Nanobody design against a Bacillaceae universal stress protein family member

Target sequence: MFKRILLASDGSEHAAKATEKAVQLAQLTENSFIQVIYAVEGDSRLKSLSRDEERESRIHTTDEILKQGNVEYEITFMHGDAAKTVIQFANQNSFDLVVIGSRGLNPVKGMLLGSVSSKIAQQVTIPVLIVK

Starting nanobody (VHH), numbered sequentially along the chain: EVKLVESGGGLVQPGGSLRLSCAASGSVSSLRRMGWYRQTPGKQRDLVADIFKQGFKFYGDSVKGRFTISRDNTKNTVYLQMNSLKPEDTAVYYCYGRIRYSDPYWGQGTQVTVSS

The two are predicted to dock like this:
Amino acid sequence: MFKRILLASDGSEHAAKATEKAVQLAQLTENSFIQVIYAVEGDSRLKSLSRDEERESRIHTTDEILKQGNVEYEITFMHGDAAKTVIQFANQNSFDLVVIGSRGLNPVKGMLLGSVSSKIAQQVTIPVLIVK
Amino acid sequence: EVKLVESGGGLVQPGGSLRLSCAASGSVSSLRRMGWYRQTPGKQRDLVADIFKQGFKFYGDSVKGRFTISRDNTKNTVYLQMNSLKPEDTAVYYCYGRIRYSDPYWGQGTQVTVSS
């Protein structure tokens, strides 16, 4: 039973598939919650309107899937390395499951998992669902 | 709109403790996330700690195990308990808050100085 789900999204198509699975799992459990983390590399000084609109556009598909699923959720942008941020957040809190896509925005041809997904799967201390 | 006011900064010796407070006023029921960043001269702001509406917390590597973030919803106040302080913790500490995943609100900052 998965009540507290951590979903890592980078706005890719693999992240969209992962979002759909997280919703399906959350719908099996009453009072479930999905915490989405979108890791933004670089400096937090990017306060300009155009940068915020770009972030919203990148996460729009994730947000729409969650809305249509009628699940309780929250989307948060966090600065830092994507793998490290997700690993630390998962391991510092009481989540039941981490859900991630197998690859990110720029998949390497011939690889089964992207580097971010591989690190998360190796270092997170709770169950990890990798969605292909 | 949200207004954030920090307090509790000061001078302390290495190994000492301080408790920072950040009182939020205005449209506080809309806040999804509150936390602390710190900035040393000539460097960028670093994440210290976050507390989420759902009770989730997140700490920077350099403060994990030494600092504790908490929230008192009745006072709309977030606290940062800083223990085992080191000279490297000397910085201006900024409270911040977010309504959504858009631009954060920032406090004016409070100075913490750790020196003998």

All structures and effects on binding here were computed, not measured.

1. Arg33Ile and Gln54Arg were made in the starting binder, the first baseline. Arg33 (CDR1) had hydrogen-bonded to the backbone of target Phe77, and Gln54 (CDR2) had rested against target Phe33. The mutant's predicted association was strongly disfavored relative to the baseline. It could not be placed reliably on the target. Isoleucine has no side-chain donor to keep the bond, but either replacement could have been responsible.

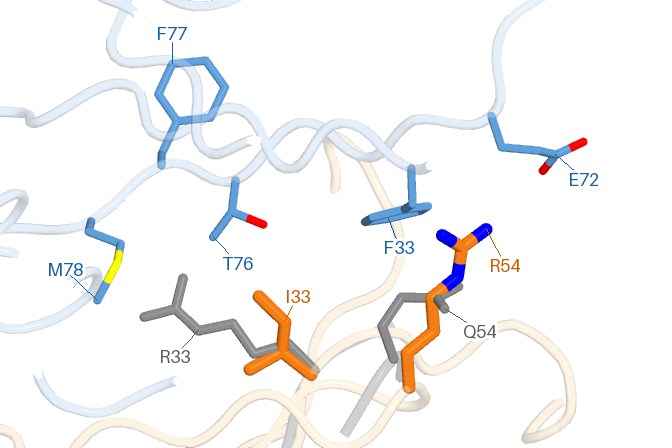
Arg33Ile and Gln54Arg laid onto the baseline pose near target Phe77 and Phe33, with old side chains gray, new ones orange and target residues blue. Here and below, any dashes link polar atoms that lie close in one sampled model; only those that persist from model to model count as bonds in the text.

2. Arg33Tyr was paired with Phe58Tyr. Arg33 had bonded to the target backbone, while Phe58 (CDR2) had packed against target Met78, Gln88 and Phe89. The replacements sharply decreased predicted affinity. No dependable pose emerged, leaving it open whether the loss of arginine or the added hydroxyl at 58 mattered more.

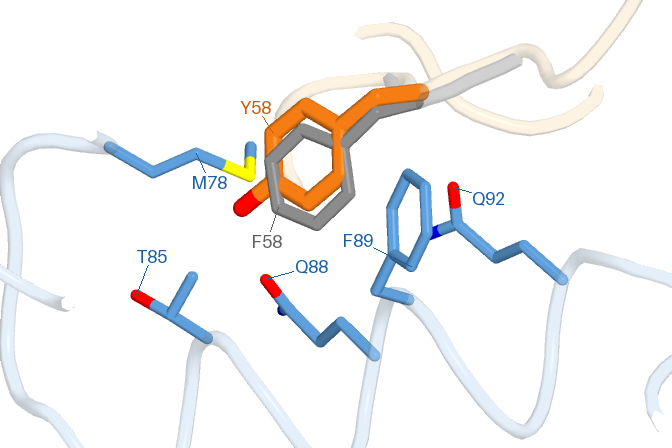
Phe58Tyr laid onto the baseline pose beside target Met78, Gln88 and Phe89.

3. Phe52Leu and Tyr101Met exchanged two rings for aliphatic side chains. Phe52 (CDR2) had touched target Thr76 and Phe89, and Tyr101 (CDR3) target Glu56, Ile75 and Phe77. Together they made the binder bind worse in the prediction. The pose was uncertain, but hydrophobic character alone seemed insufficient at one or both sites.

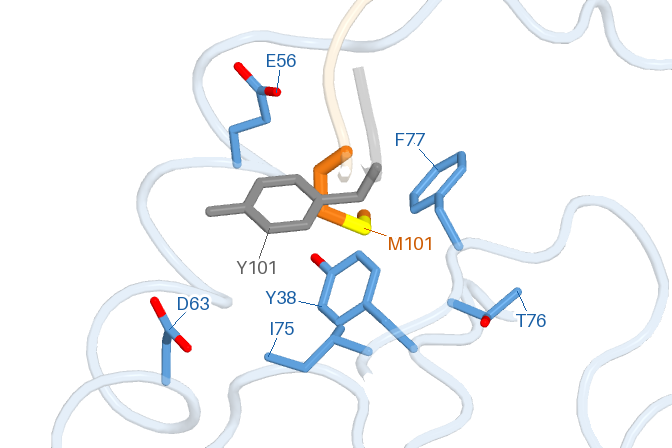
Tyr101Met near target Glu56, Ile75 and Phe77.

4. Gln54Tyr and Tyr59Leu both fell in CDR2, where Gln54 had touched target Phe33 and the backbone of Tyr59 had bonded to target Gln92. The mutant was predicted to bind worse. Both contacts survived, and Tyr54 added a hydrogen bond to target Glu72. However, binder Phe56 lost its packing against target Gln35, so a bulkier neighbor may have disturbed its fit.

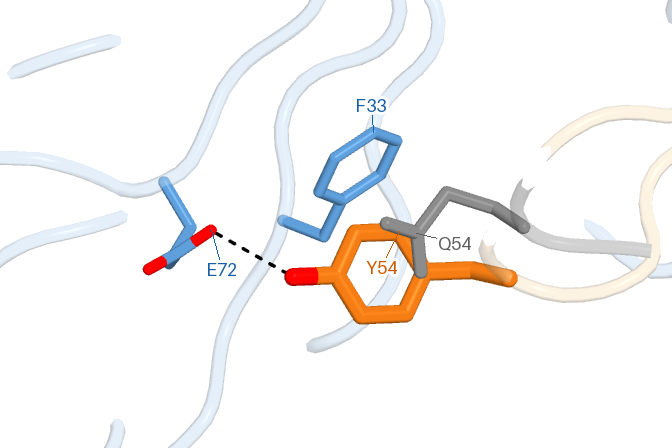
Gln54Tyr beside target Phe33 and Glu72.

5. Lys57Phe was combined with Tyr101Asn. Lys57 (CDR2) had bonded through its backbone to target Asn93, and Tyr101 had lain against target Glu56, Ile75 and Phe77. The modelled interface was likely better than the baseline's, and this mutant became the baseline. In a shifted pose, Phe57 kept the backbone bond and added packing on target Gln92. Asn101 touched target Leu49 and Phe77 and bonded to the target backbone at Ser50, Ile75 and Phe77. Binder Tyr37 and Arg98 also reached target Arg45 and Leu49, respectively. A broader ring at 57 and a compact amide at 101 could both have helped.

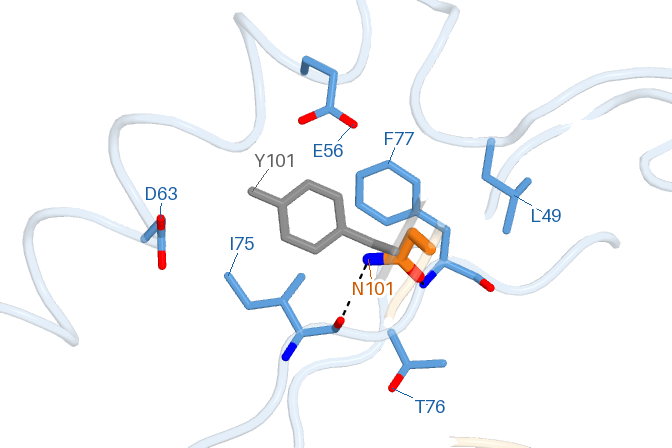
Tyr101Asn among target Leu49, Ile75 and Phe77.

6. Phe58Arg came with Arg98Tyr. Phe58 had covered target Met78, Thr85, Gln88 and Phe89, and Arg98 (CDR3) had leaned on target Leu49. Predicted association was on par with the baseline, which was retained. Arg58 kept Met78 and Phe89, probably through its aliphatic stem, while Tyr98 only grazed the target. As the pose shifted, a new salt bridge from binder Arg100 to target Asp63 may have offset lost packing.

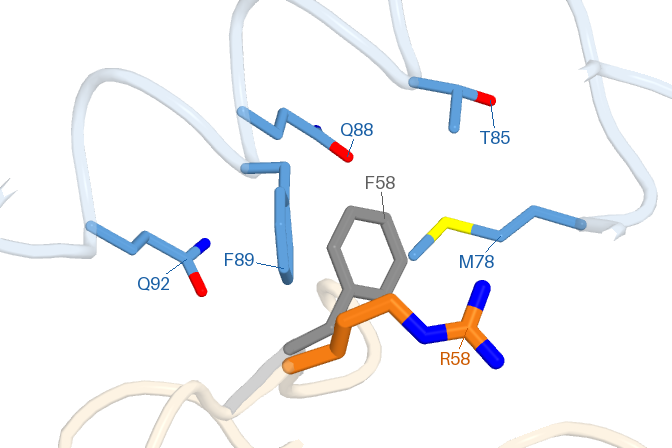
Phe58Arg beside target Met78 and Phe89.

7. Phe56Glu and Tyr59Thr altered CDR2. Phe56 had nestled among target Arg4, Phe33, Gln35, Phe89, Asn93 and Phe95, and the backbone of Tyr59 had bonded to target Gln88. The replacements lowered predicted affinity. The binder adopted a different pose, with Glu56 forming a salt bridge to target Lys3 and a hydrogen bond to target Asn31, and Thr59 making no lasting contact. A carboxylate probably suited the aromatic pocket poorly.

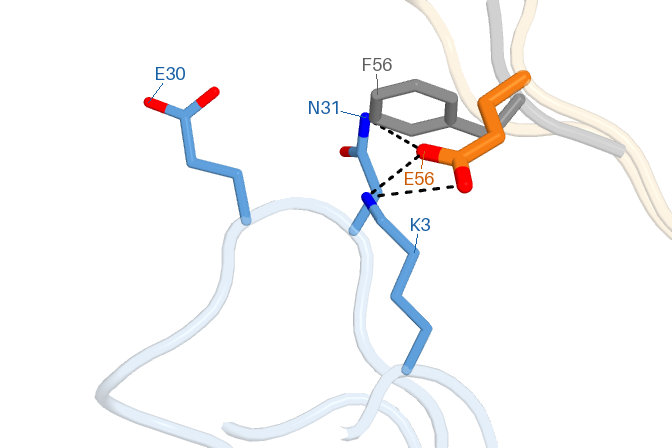
Phe56Glu near target Lys3 and Asn31, with the old binder laid onto the new pose.

8. Arg33Ser and Phe52Ile shortened two side chains. Arg33 had bonded to the backbone of target Phe77, and Phe52 had touched target Thr76, Met78 and Phe89. The pair made the binder bind far worse in the model. Ser33 had no stable contact, Ile52 lost Met78, and the shifted pose cost binder Asn101 its bond to target Phe77. Serine was presumably too short to stand in for arginine, though its effect was not isolated.

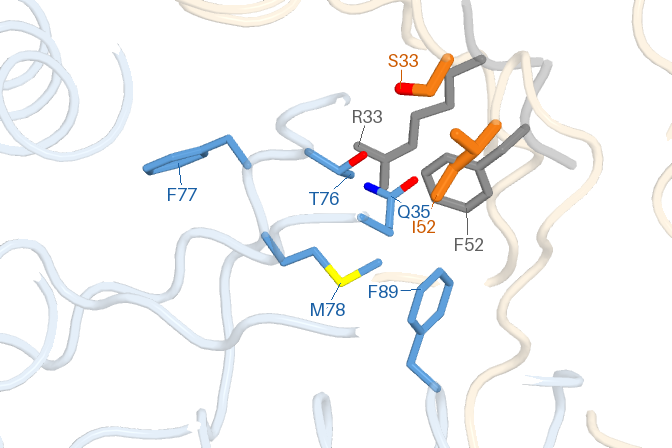
Arg33Ser and Phe52Ile near target Thr76, Phe77, Met78 and Phe89.

9. Phe57Ile accompanied Asn101Tyr, a return to the starting residue. Phe57 had packed on target Gln92, and Asn101 had made several bonds to the target backbone. The mutant was expected to bind worse. Ile57 kept only its backbone bond to target Asn93. In a shifted pose, Tyr101 lay against target Glu56, Ile59, Ile75 and Phe77 without the asparagine's bonds. Undoing much of what mutant 5 had gained was the likely cause.

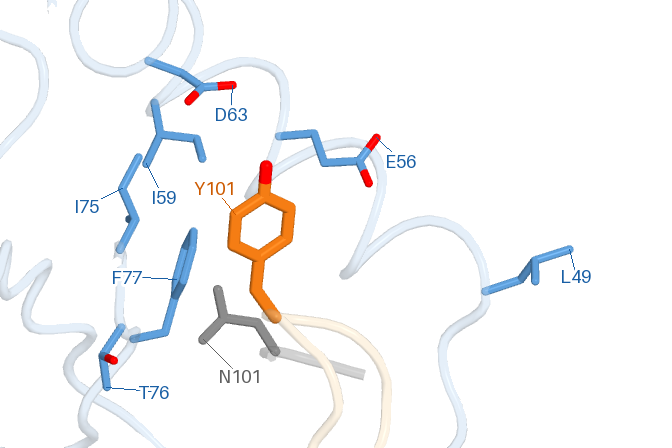
Asn101Tyr among target Glu56, Ile59, Ile75 and Phe77.

10. Phe56His was paired with Ser102Asn. Phe56 had filled the pocket lined by target Phe33, Phe89 and Phe95, whereas Ser102 (CDR3) had only brushed target Ser48 and Ser50. The computed interface was likely far worse than the baseline's. No reliable pose was found. Given how much more Phe56 had touched, the smaller, more polar histidine ring was the likelier cause.

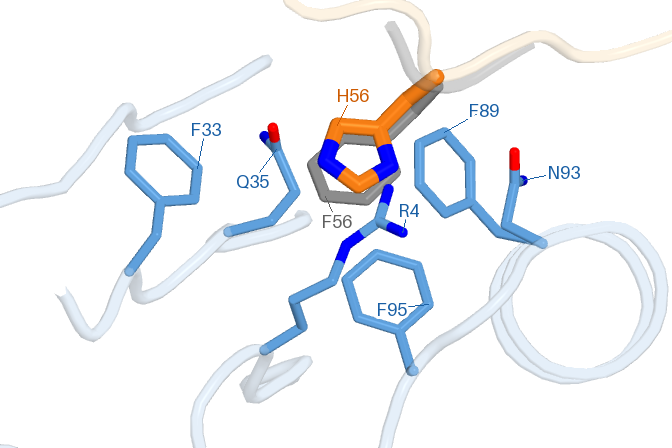
Phe56His laid onto the baseline pose among target Phe33, Phe89 and Phe95.

11. Arg33His came with Asp103Ser. Arg33 had bonded to the backbone of target Phe77, and Asp103 (CDR3) to target Ser48. Predicted association was disfavored relative to the baseline. The pose shifted, with His33 touching target Thr76 and Ser103 bonding to target Asp52. Binder Arg33 and Asn101 had both bonded to the Phe77 backbone, and losing those two bonds may have outweighed the new contacts.

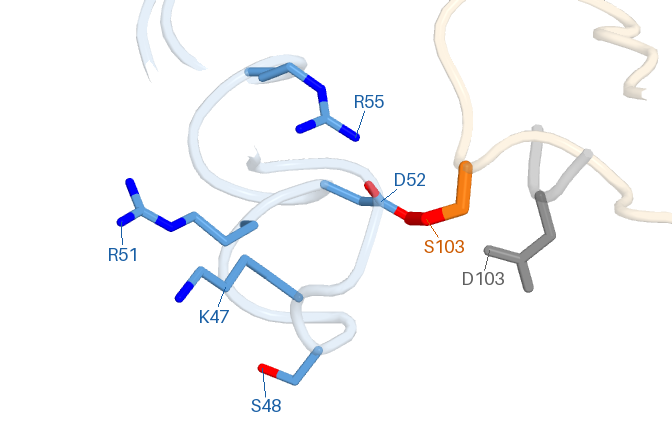
Asp103Ser near target Ser48 and Asp52.

12. Arg98Gln and Asn101Gln both changed CDR3. Arg98 had packed on target Leu49, and Asn101 had touched target Leu49 and Phe77 while bonding to the target backbone. The replacements increased predicted affinity and were carried forward. Gln98 bonded to the backbone of Leu49, and binder Tyr37 gained packing on that leucine. Gln101 kept only the Phe77 packing, so the asparagine's bonds were evidently dispensable. A neutral amide at 98 may have let the framework settle closer to the target helix.

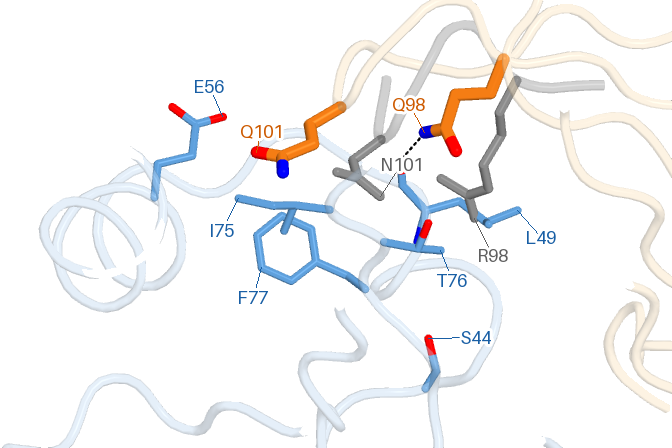
Arg98Gln and Asn101Gln near target Leu49 and Phe77.

13. Phe52Asn was combined with Gln101Lys. Phe52 had packed against target Thr76, Met78 and Phe89, and Gln101 against target Phe77. The pair made the binder bind better in the prediction, giving a new baseline. Asn52 hydrogen-bonded to target Gln35 and Glu74, reaching polar partners that leucine or isoleucine could not have bonded to. Lys101 lay against target Glu56, and binder Arg100 gained a salt bridge to it. These polar gains probably outweighed the loss of binder Arg33's bond to Phe77.

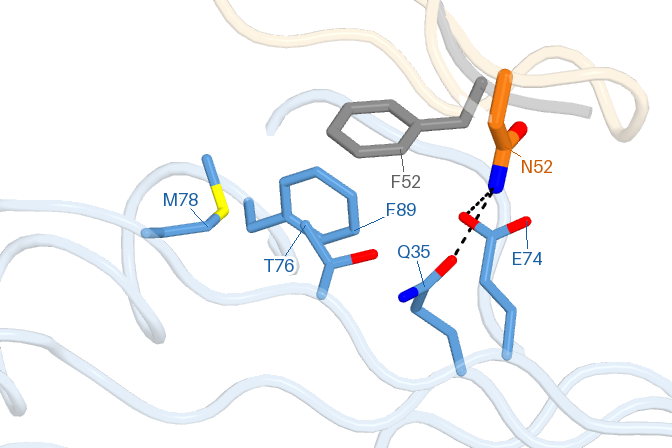
Phe52Asn beside target Gln35 and Glu74.

14. Arg32His was paired with Asp103Tyr. Arg32 (CDR1) had rested on target Glu74, and Asp103 had bonded to the backbone of target Arg51. The mutant was predicted to bind far worse. Both new rings barely reached the target, and binder Tyr37 lost target Arg45 and Leu46. A bulky residue at 103 may have pushed the framework off that helix, though weaker contact at 32 could also have contributed.

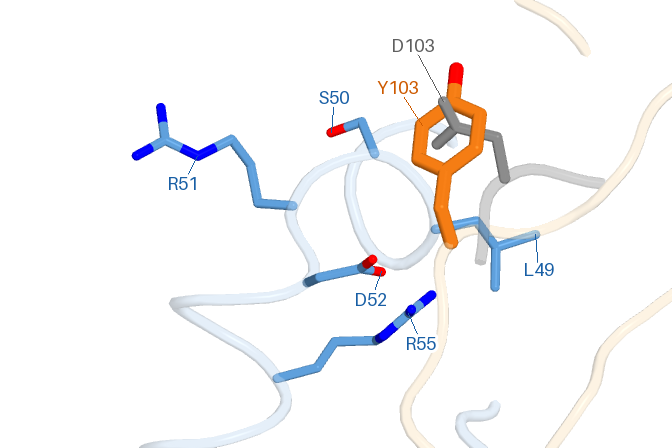
Asp103Tyr near target Leu49, Ser50, Arg51 and Asp52.

15. Asn52Ser came with Arg100Gly. Asn52 had bonded to target Gln35 and Glu74, while Arg100 (CDR3) had formed salt bridges with target Glu56 and Asp63 and packed on target Ile75. The modelled interface was likely much poorer than the baseline's. Ser52 only skimmed its partners, Gly100 held no contact, and framework packing on the target helix thinned. Both sites probably needed more reach, and glycine may also have loosened the loop.

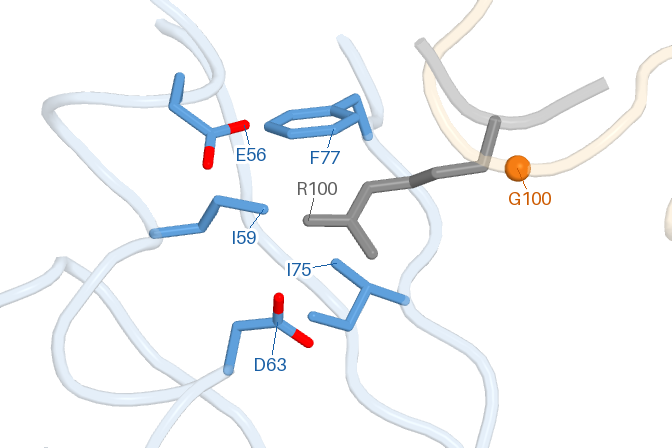
Arg100Gly near target Glu56, Asp63 and Ile75.

16. Phe56Asn was combined with Lys101Tyr. Phe56 had occupied the target's aromatic pocket, and Lys101 had touched target Glu56. Predicted association was strongly disfavored relative to the baseline. Asn56 bonded to target Arg4 and Gln35 but lost target Phe33. Tyr101 packed widely and bonded to target Asp63, while binder Gln98 lost its bond to target Leu49. The new hydrogen bonds apparently did not compensate for a less well filled pocket and looser helix contacts.

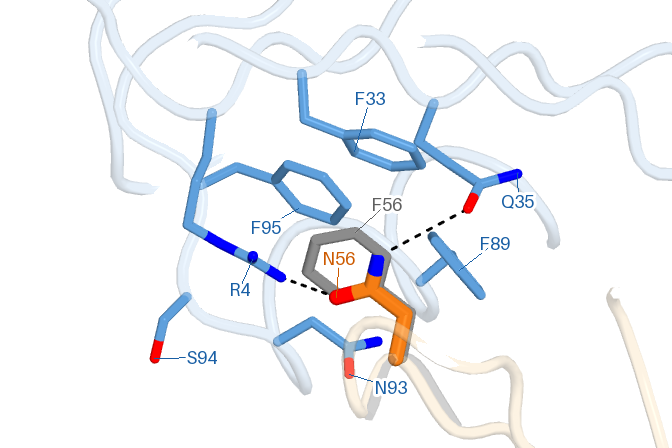
Phe56Asn among target Arg4, Gln35, Phe89 and Phe95.

17. Phe58His accompanied Arg100Lys. Phe58 had packed on target Met78, Gln88 and Phe89, and Arg100 had bridged target Glu56 and Asp63. The replacements greatly reduced predicted affinity. His58 lost Gln88, as did the backbone of binder Tyr59. Lys100 made no persistent contact, although binder Lys101 took up Asp63. Charge alone seemed insufficient at 100, perhaps because arginine's broad guanidinium group can engage two acids.

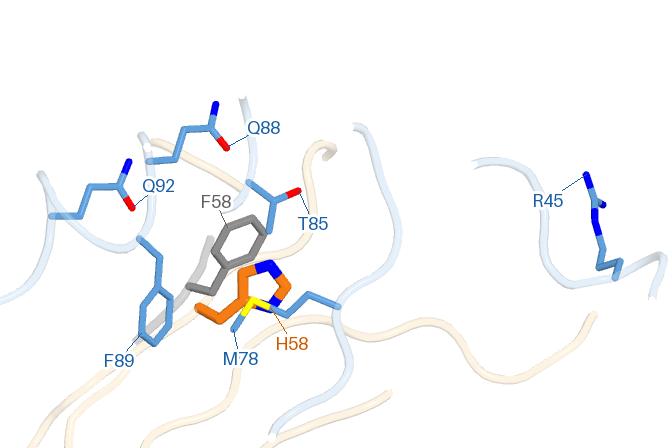
Phe58His beside target Met78, Gln88 and Phe89.

18. Phe57Ile was paired with Asp103Glu. Phe57 had packed on target Gln92 and Asn93, and Asp103 had bonded to the backbone of target Arg51. The pair made the binder bind far worse in the model. Ile57 again kept only its backbone bond, Glu103 found no steady partner, and the shifted pose took binder Tyr37 off target Arg45, Leu46 and Leu49. Ring shape at 57 and side-chain length at 103 may both have mattered.

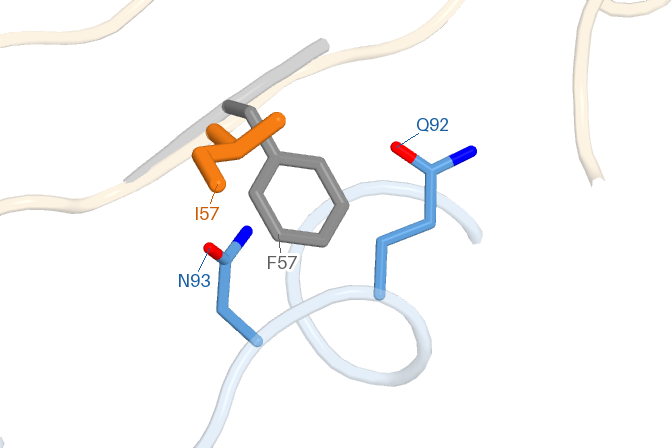
Phe57Ile beside target Gln92 and Asn93.

The best design was mutant 13, carrying Phe52Asn, Lys57Phe, Arg98Gln and Tyr101Lys relative to the start. It had a confidently modelled interface and was predicted to bind far better than the starting nanobody.

Final sequence: EVKLVESGGGLVQPGGSLRLSCAASGSVSSLRRMGWYRQTPGKQRDLVADINKQGFFFYGDSVKGRFTISRDNTKNTVYLQMNSLKPEDTAVYYCYGQIRKSDPYWGQGTQVTVSS

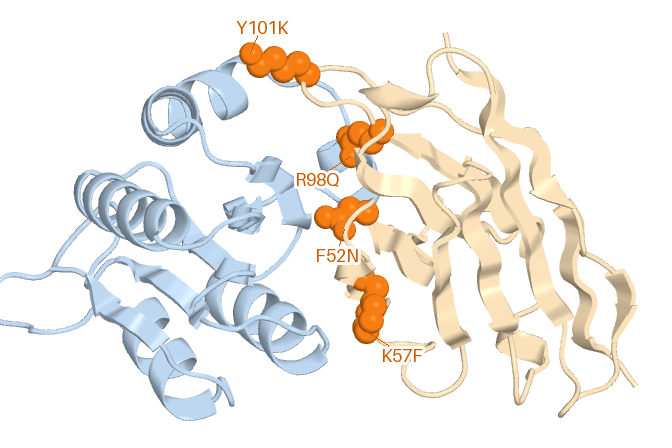
The final complex, with the target pale blue, the binder pale orange and the side chains that differ from the start as orange spheres.

Replacements were always made in pairs, so preferences at single positions remain inferences. In binder CDR2, the predictions favored Phe56 in the pocket of target Phe33, Phe89 and Phe95, a ring at 57 against target Gln92, and an amide at 52 for target Gln35 and Glu74. Position 58 appeared to need a large side chain over target Met78 and Phe89.

In binder CDR3, they favored Arg100 across target Glu56 and Asp63 with Lys101 alongside, and Gln98 and the short Asp103 bonding to the target backbone. Binder framework residues Tyr37 and Trp106 supplied hydrophobic cover for target Leu46 and Leu49.

The predictions argued against polar residues at binder position 56, isoleucine at 57, a return to tyrosine at 101, and replacing Arg33, Arg100 or Asp103. New hydrogen bonds seldom compensated when packing in the aromatic pocket or along the target helix was lost.